Mutating an antibody Fv against a bacterial transcriptional activator domain-containing protein

The surface covered by this antibody Fv was mostly helical, with patches of aliphatic and aromatic side chains set among acidic residues and arginines. It belonged to a bacterial transcriptional activator domain-containing protein from a Chloroflexota bacterium. Nothing here rests on measurement: every structure and every effect on binding was predicted.

Target sequence: MDSNDPRADPVVVDLIELAGLWVAAGEWQALGRTLERLDEQLTRRFAADEGFARRFRELNRLASGGGSPEEIRRTYRRAVVG

Starting Fv: VH: QVQLLESGGGLVQPGRSLRLSCAASGFEILFLSMHWVRQPPGKGLEWVSGSYINGDFTVYADSVKGRFTISRDSAKNSLHLQMNSLRVEDTALYYCAKFPPSTDEESDFVPISHIWGQGTMVTVSS VL: AIRMTQSPSSLSASVGDRVTITCRASQSISDYLNWYQQKPGKAPNLLIYASSNLASGVPSRFSGSGSGTDFTLTISSLQPEDFATYYCQQRYTYPFTFGGGTKVEIK

Folding the sequences together gives this model.
Amino acid sequence: MDSNDPRADPVVVDLIELAGLWVAAGEWQALGRTLERLDEQLTRRFAADEGFARRFRELNRLASGGGSPEEIRRTYRRAVVG
Amino acid sequence: QVQLLESGGGLVQPGRSLRLSCAASGFEILFLSMHWVRQPPGKGLEWVSGSYINGDFTVYADSVKGRFTISRDSAKNSLHLQMNSLRVEDTALYYCAKFPPSTDEESDFVPISHIWGQGTMVTVSS
Amino acid sequence: AIRMTQSPSSLSASVGDRVTITCRASQSISDYLNWYQQKPGKAPNLLIYASSNLASGVPSRFSGSGSGTDFTLTISSLQPEDFATYYCQQRYTYPFTFGGGTKVEIK
């Protein structure tokens, strides 16, 4: 068990899950707020995993910058799985 | 409209294998934490395994580690449990489930959904 | 693994009674605790999440409280449909363990 892996943390996992629900619903403002909370958790508690956090920051930039729903969905999947 | 449906249970001898399936409809499991929970007849609930981060992270109860493998089939939108080296004490109704969030902090965004299937019965008997 | 000790294991009560069920964790789990109701032949149904938050569609006679290690589910006025078995579950860390259950029977 890797206790320092953010993907092993139930709160981080819950926020990733919530982000996915917003992507599916096309709720970009809610997605942005969820991704900001996720970034706070990752930065504050898992600073060594900057690459993981960066992928979700890139998702947030795409969603706020007018990316298509398909691009946002693909980017979300890529952020989650790498 | 939203549903989880388990299948693949049955009667098997100790030492044999079974593969359980859980088909999700009305939502995609790709992004979600998904779990197997079992309940022996007349007894309590026992968490068995969870699949997180699209299957990149999996966790098992000690009683099943090394024997059970949780997995996903994203093309079929399904969750699976491969159960090897089955024992009599694995006899149970096996549920597929999505749990609510761990904290109330997330409740401010959307009504939190949780879903359990009806279960599929696994009986391990000689 | 975090042990969840549920009390009592069973109880009998009359319609209209106030019912209290407790759950104790072997270590602090903050407020990461769910309560479920299960009727015979049915899957568990969520009542309370994160210790005190009432799930959608659950009657207001159900309430939850507690933080740390000691948690309580209260039914303020027991109804005939509340005859069921109740489980707590910690969501603090893997494995996500359940309590042993409390069977509520009508007197």

Residues are numbered sequentially along each chain, without an antibody numbering scheme. At the start, heavy-chain CDR-H1 lay against target Tyr76 and Arg77, CDR-H2 covered target Arg7, Ala8 and Val13, and CDR-H3 reached target Asp14, Leu18, Trp22 and Arg37. The light chain sat over target Pro10 and Val11, and its Arg91 formed a salt bridge with target Asp14. Each step was made from, and compared with, the current lead, meaning the best design so far.

The first step put valine in place of heavy-chain Phe31 and tryptophan in place of light-chain Tyr92, and it ranked worse. Phe31, in CDR-H1, had rested against target Gly20 and Tyr76, while Tyr92, in CDR-L3, had only grazed target Pro10. The mutant could not be placed reliably on the target, so there were no new contacts to interpret. Neither mutation was kept.

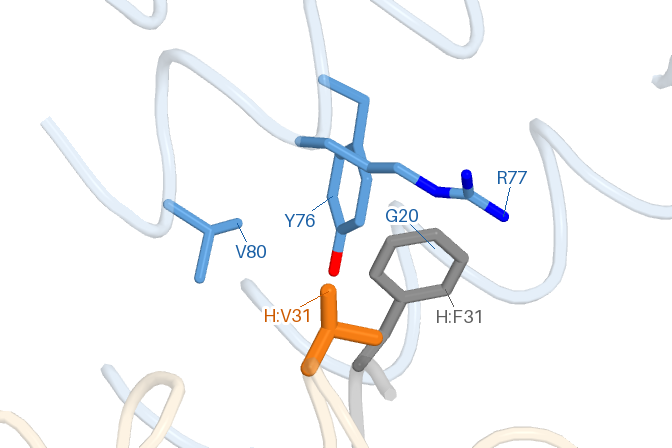
Valine in place of heavy-chain Phe31, with the old side chain gray, the new one orange, and target Gly20, Tyr76, Arg77 and Val80 blue. Here and below, any dashes link polar atoms that lie close in one sampled model; the text counts only contacts that most of the models share.

Three heavy-chain mutations followed, tyrosine in place of Glu28, tryptophan in place of Tyr52 and tyrosine in place of Phe109, and they left predicted binding about the same. The larger ring at 52 kept target Val13 and also reached target Arg7 and Ile16, although neighbouring heavy-chain Ile53 came off that valine. Meanwhile position 28 gave up its salt bridge to target Arg73, and position 109 loosened against target Trp22. Gains and losses may have cancelled, and the starting design remained the current lead.

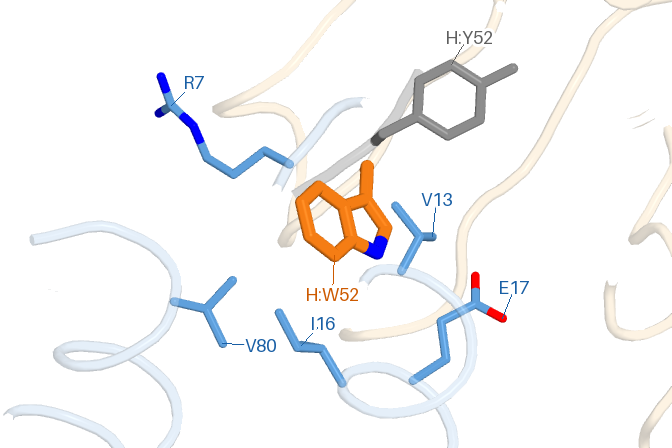
Tryptophan in place of heavy-chain Tyr52, shown with target Arg7, Val13, Ile16, Glu17 and Val80.

Valine in place of heavy-chain Phe31 returned, now with tyrosine in place of heavy-chain Glu106, and the ranking hardly moved. Val31 met target Gly20 and Tyr76 as the phenylalanine had. Tyr106 stayed against target Leu18 and removed a negative charge from beside target Asp14, with no net benefit, so the pair was set aside. Since valine was tolerated here, the light-chain tryptophan became the likelier culprit in the first step, unless Tyr106 was masking a cost.

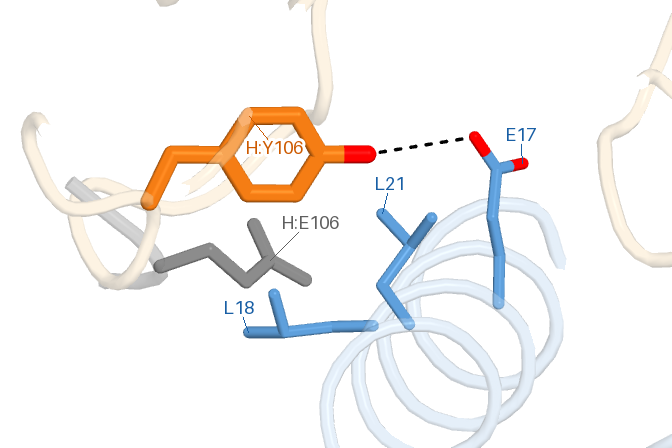
Tyrosine in place of heavy-chain Glu106 near target Glu17, Leu18 and Leu21, with the old binder laid onto the new pose.

A heavy-chain variant with tryptophan in place of Ser33, glutamine in place of Ile53 and tryptophan in place of Phe109 ranked far worse and was dropped. Ser33 had lightly touched target Val13 and Glu17, Ile53 had nestled among target Arg7, Val13 and Val80, and Phe109 had leaned on target Trp22. No dependable pose emerged for the variant. Crowding at 33 or a polar amide among the target's valines could have been responsible, but both remained guesses.

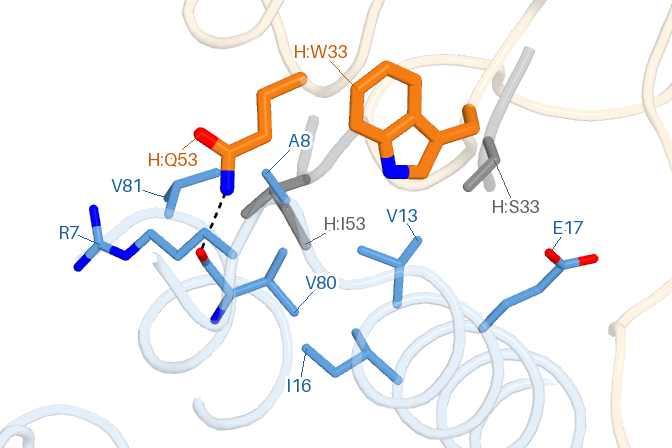
Glutamine in place of heavy-chain Ile53 and tryptophan in place of heavy-chain Ser33, with target residues including Arg7, Val13, Glu17 and Val80.

Arginine in place of light-chain Thr93, on its own, was predicted to strengthen binding and was carried forward. The threonine, in CDR-L3, had made no stable contact, and the arginine merely brushed target Pro10. The pose shifted, however: heavy-chain Phe31 gained target Val80, while heavy-chain Glu105 and Glu106 lost their packing against target Arg37 and Leu18, respectively. The gain belonged to this mutation, though its local contact did not explain it.

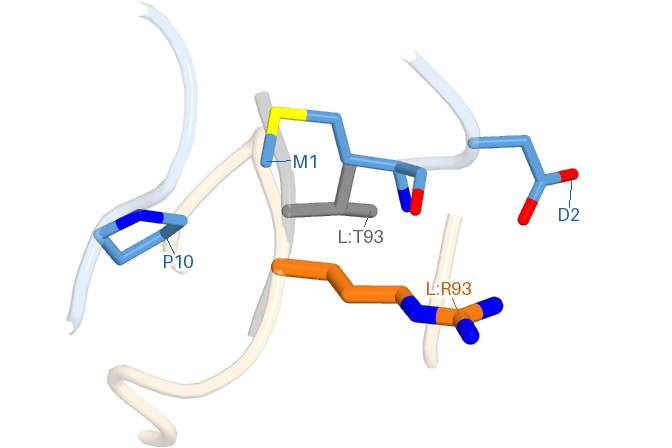
Arginine in place of light-chain Thr93, shown with target Met1, Asp2 and Pro10.

In the same loop, phenylalanine in place of light-chain Tyr92 and tyrosine in place of light-chain Phe96 were predicted to diminish binding. Position 92 skimmed target Pro10 with or without its hydroxyl. Phe96 had sat firmly on that proline, whereas Tyr96 made only glancing contact with it and with target Ala8. Looser packing on the proline ring seemed the likelier cause, although the two mutations were not separated. Both were discarded.

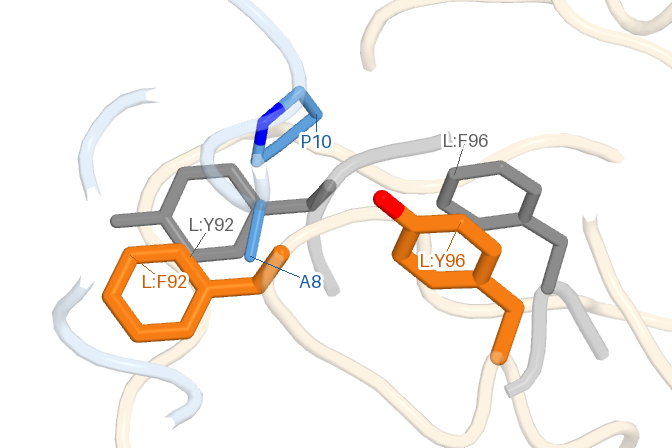
Tyrosine in place of light-chain Phe96 and phenylalanine in place of light-chain Tyr92, beside target Ala8 and Pro10.

The next step combined tyrosine in place of heavy-chain Phe109, threonine in place of heavy-chain Val110 and isoleucine in place of light-chain Arg93, and it ranked worse. Val110 had packed against target Trp22, with Phe109 at the fringe of the same indole, and neither of the more polar replacements held a contact. Ile93 lost the light touch on target Pro10. Uncovering the tryptophan and removing the arginine were both plausible costs, and the current lead stood.

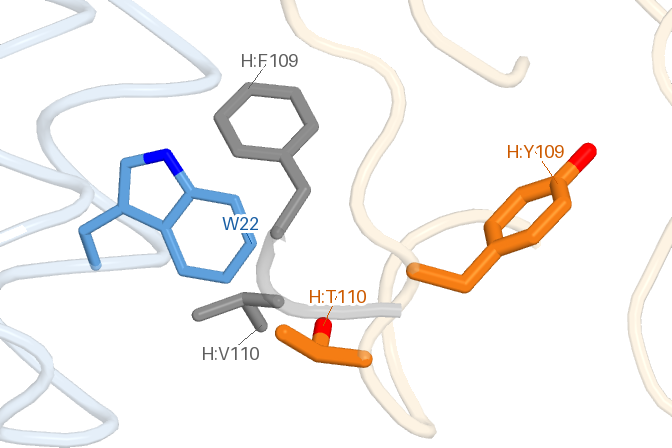
Tyrosine in place of heavy-chain Phe109 and threonine in place of heavy-chain Val110 near target Trp22, with the old binder superposed on the new pose.

Tyrosine in place of heavy-chain Asp104, leucine in place of light-chain Tyr32 and isoleucine in place of light-chain Tyr94 were together predicted to weaken binding, and none was retained. Position 104 lost its salt bridge to target Arg37, and position 32 lost target Val11. Where Tyr94 had covered target Ala8 and Pro10, isoleucine just reached the alanine. Heavy-chain Ile53 also slipped off target Val13. The aliphatic side chains probably lacked the reach of the rings, but the missing charge could have mattered as much.

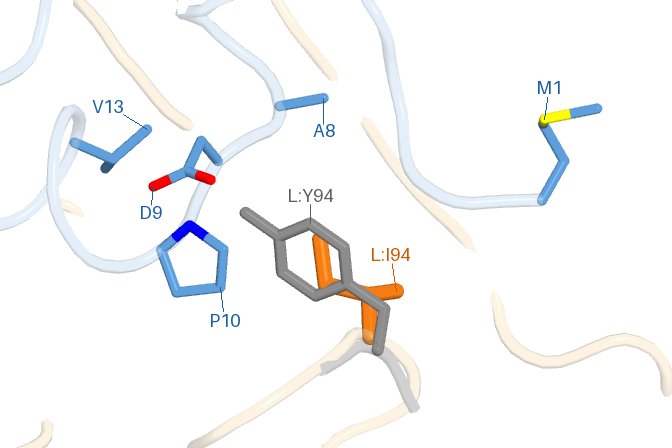
Isoleucine in place of light-chain Tyr94, with target Met1, Ala8, Asp9, Pro10 and Val13.

With histidine in place of light-chain Phe96, the design ranked about the same. The imidazole lay on target Pro10 as the phenyl ring had, and light-chain Tyr92 picked up target Val11. Set beside the earlier tyrosine, this suggested that a compact flat ring suited the position even when somewhat polar. The current lead kept its phenylalanine.

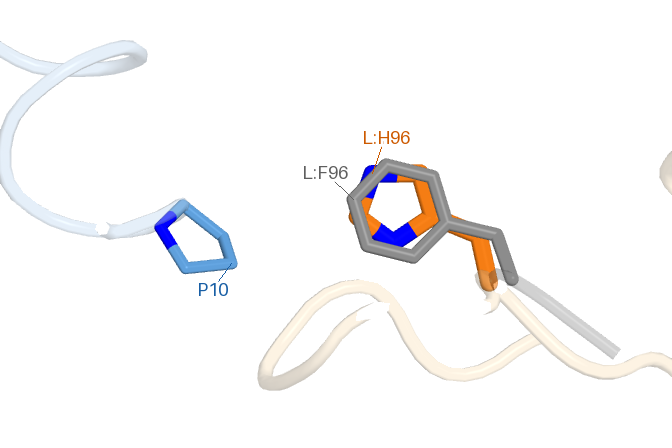
Histidine in place of light-chain Phe96, next to target Pro10.

Heavy-chain CDR-H2 then received threonine in place of Tyr52, proline in place of Ile53 and valine in place of Phe57, a combination predicted to boost binding greatly. Thr52 still met target Val13. Pro53 held that valine too, trading target Arg7 and Val80 for Ile16, and Val57 added target Arg7 to the existing contact with Ala8. Heavy-chain Leu32 gained target Leu21, while heavy-chain Ser33 lost a hydrogen bond to target Glu17. Smaller side chains and a stiffer backbone may have seated the loop better against the helix, though no single mutation could be credited. All three passed into the current lead.

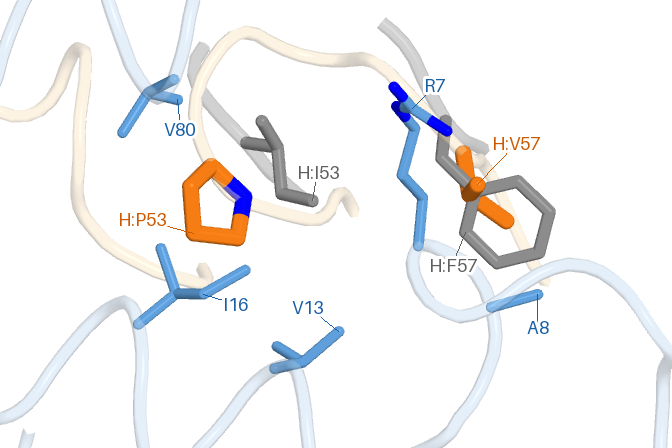
Proline in place of heavy-chain Ile53 and valine in place of heavy-chain Phe57, with target Arg7, Ala8, Val13, Ile16 and Val80.

Aspartate in place of light-chain Arg91 ranked far worse. The salt bridge to target Asp14 gave way to two carboxylates close together, and heavy-chain Ser107 lost its contact with target Trp22. As a lone mutation, this was good evidence that the charge facing target Asp14 mattered, although it could not separate lost attraction from added repulsion. The arginine stayed.

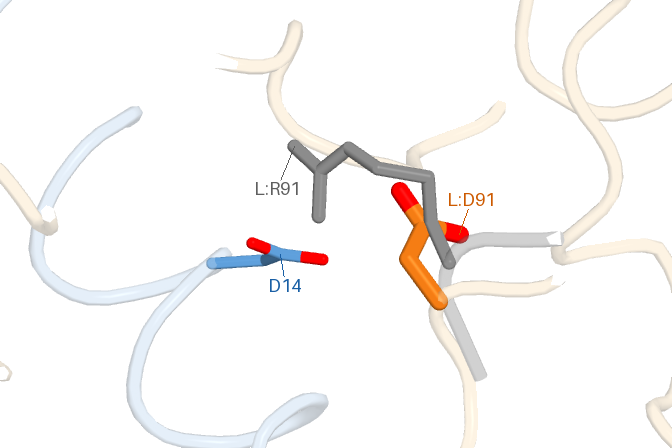
Aspartate in place of light-chain Arg91, shown with target Asp14.

Tyrosine in place of heavy-chain Phe31, paired with leucine in place of heavy-chain Val57, was predicted to weaken binding sharply. Tyr31 kept target Tyr76 and Arg77 but lost Val80 and Val81, and Leu57 kept target Ala8 but lost Arg7. Heavy-chain Ser102 gained a hydrogen bond to target Asp14, while heavy-chain Ser107 left target Trp22. Both mutations looked conservative, yet one added hydroxyl or carbon may have been enough to upset a close fit. Neither went forward.

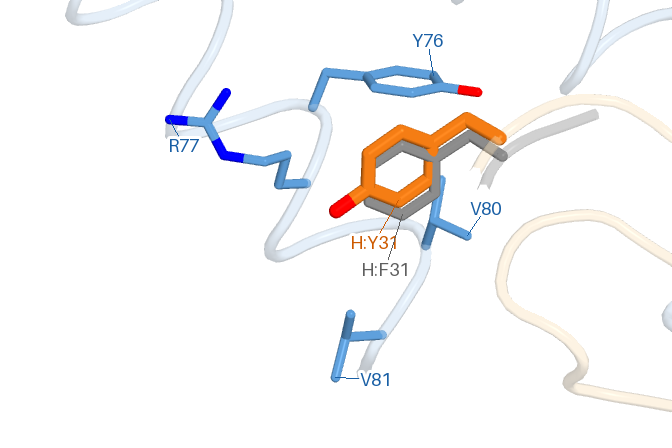
Tyrosine in place of heavy-chain Phe31, with target Tyr76, Arg77, Val80 and Val81.

Putting tryptophan in place of both heavy-chain Asn54 and Asp104 gave a design that ranked worse. Asn54 had rested on target Val81, whereas Trp54 spread over target Arg7, Ile16, Phe52 and Val80 and hydrogen-bonded to the backbone of Val80. Trp104 exchanged the salt bridge to target Arg37 for a faint touch, and heavy-chain Glu106 replaced Ser107 against target Trp22. The lost ion pair may have outweighed the broader packing, and the current lead was unchanged.

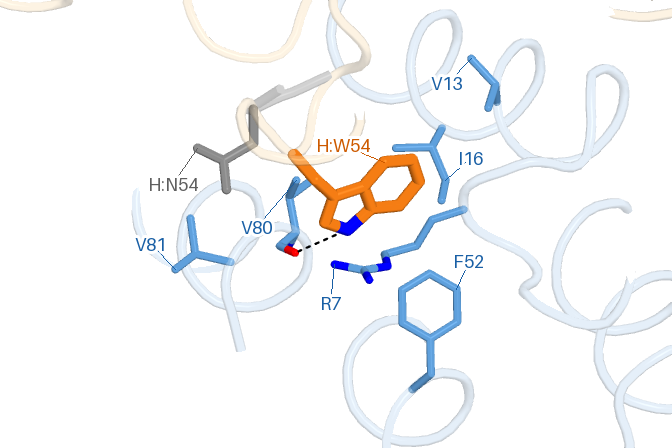
Tryptophan in place of heavy-chain Asn54, with target residues including Arg7, Ile16, Phe52, Val80 and Val81.

In heavy-chain CDR-H3, isoleucine in place of Pro100 and aspartate in place of Thr103 were predicted to strengthen binding, and both were adopted. Thr103 had hovered at the edge of target Asp14, Leu15, Leu18 and Arg37, whereas Asp103 settled on that Leu15 and formed a salt bridge with Arg37. Ile100 just reached target Asp14, where the proline had made no lasting contact. Elsewhere in the heavy chain, Asp108 paired with target Arg33, Pro101 gained target Glu17 and Leu30 took over target Val81 from Phe31, while Leu32 and Pro53 lost target Leu21 and Ile16, respectively. The new ion pairs offered a natural explanation, though freeing the backbone at 100 might also have helped.

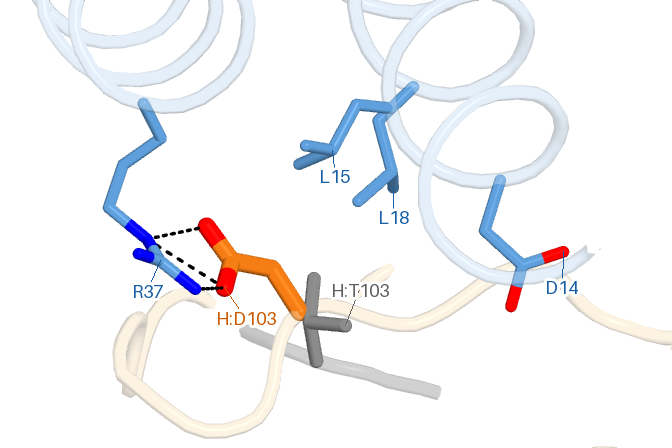
Aspartate in place of heavy-chain Thr103, with target Asp14, Leu15, Leu18 and Arg37.

Valine in place of heavy-chain Phe31, histidine in place of heavy-chain Leu32 and tyrosine in place of light-chain Arg93 were predicted to diminish binding and were not kept. Val31 held target Tyr76 and Val80 but lost Arg77. His32 turned packing on target Glu17 into a hydrogen bond, and heavy-chain Asp56 gained a salt bridge to target Arg7. Arg93 had by then been paired with target Asp9, despite lying near target Arg45, and the tyrosine found no steady partner. The new polar contacts apparently did not repay these losses.

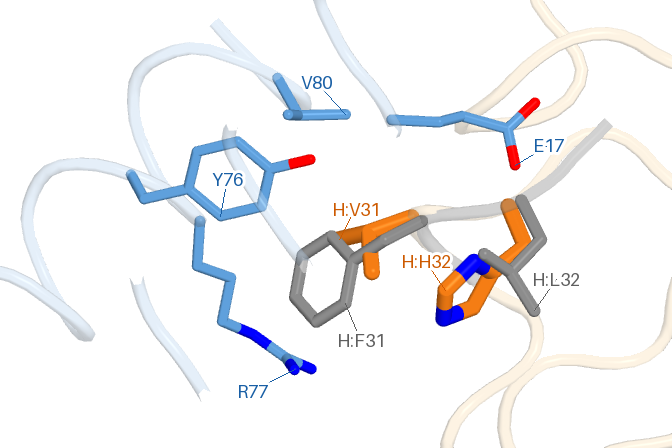
Valine in place of heavy-chain Phe31 and histidine in place of heavy-chain Leu32, with target Glu17, Tyr76, Arg77 and Val80.

The best design overall came from the fourteenth step and carried heavy-chain Thr52, Pro53, Val57, Ile100 and Asp103 with light-chain Arg93. It ranked far better than the start, and its interface was predicted with confidence.

Final Fv: VH: QVQLLESGGGLVQPGRSLRLSCAASGFEILFLSMHWVRQPPGKGLEWVSGSTPNGDVTVYADSVKGRFTISRDSAKNSLHLQMNSLRVEDTALYYCAKFIPSDDEESDFVPISHIWGQGTMVTVSS VL: AIRMTQSPSSLSASVGDRVTITCRASQSISDYLNWYQQKPGKAPNLLIYASSNLASGVPSRFSGSGSGTDFTLTISSLQPEDFATYYCQQRYRYPFTFGGGTKVEIK

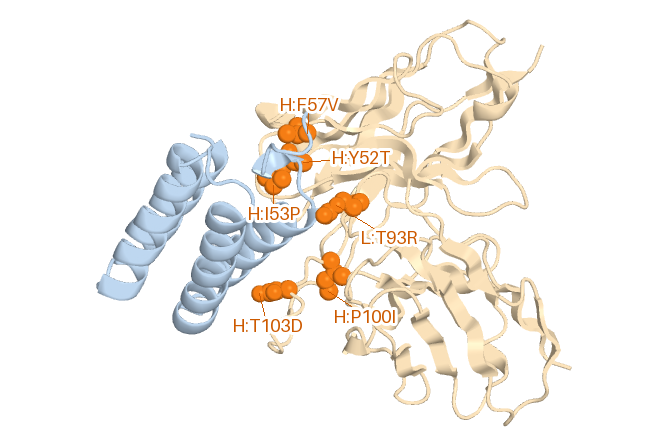
The whole final complex, with the target pale blue, the binder pale orange and the side chains that differ from the start as orange spheres.

Taken together, the predictions favored matching the target's charges region by region. On the light chain, that meant Arg91 facing target Asp14 and Arg93 near target Asp9, the two preferences supported by single mutations. In heavy-chain CDR-H3 it meant acids, with Asp103 and Glu105 at target Arg37 and Glu106 and Asp108 at target Arg33.

For packing, the predictions favored compact residues at heavy-chain 52, 53 and 57, as a set, over target Arg7, Ala8 and Val13. Phenylalanine suited heavy-chain 31 against target Tyr76, Arg77 and Val80, although valine was tolerated in one early combination. Nonpolar heavy-chain Pro101, Val110, Pro111 and Ile112 covered target Leu18, Leu21 and Trp22, and rings at light-chain 32, 92, 94 and 96 covered target Pro10 and Val11.

The clearest thing to avoid was an acid at light-chain 91. Less certainly, because the mutations came in groups, the predictions disfavored replacing light-chain Arg93, putting aliphatic residues at light-chain 32 and 94, trading heavy-chain Asp104 for an aromatic residue, and adding hydroxyls at heavy-chain 31 and 110 or light-chain 96. Larger side chains that simply touched more of the target were no guarantee of a better rank.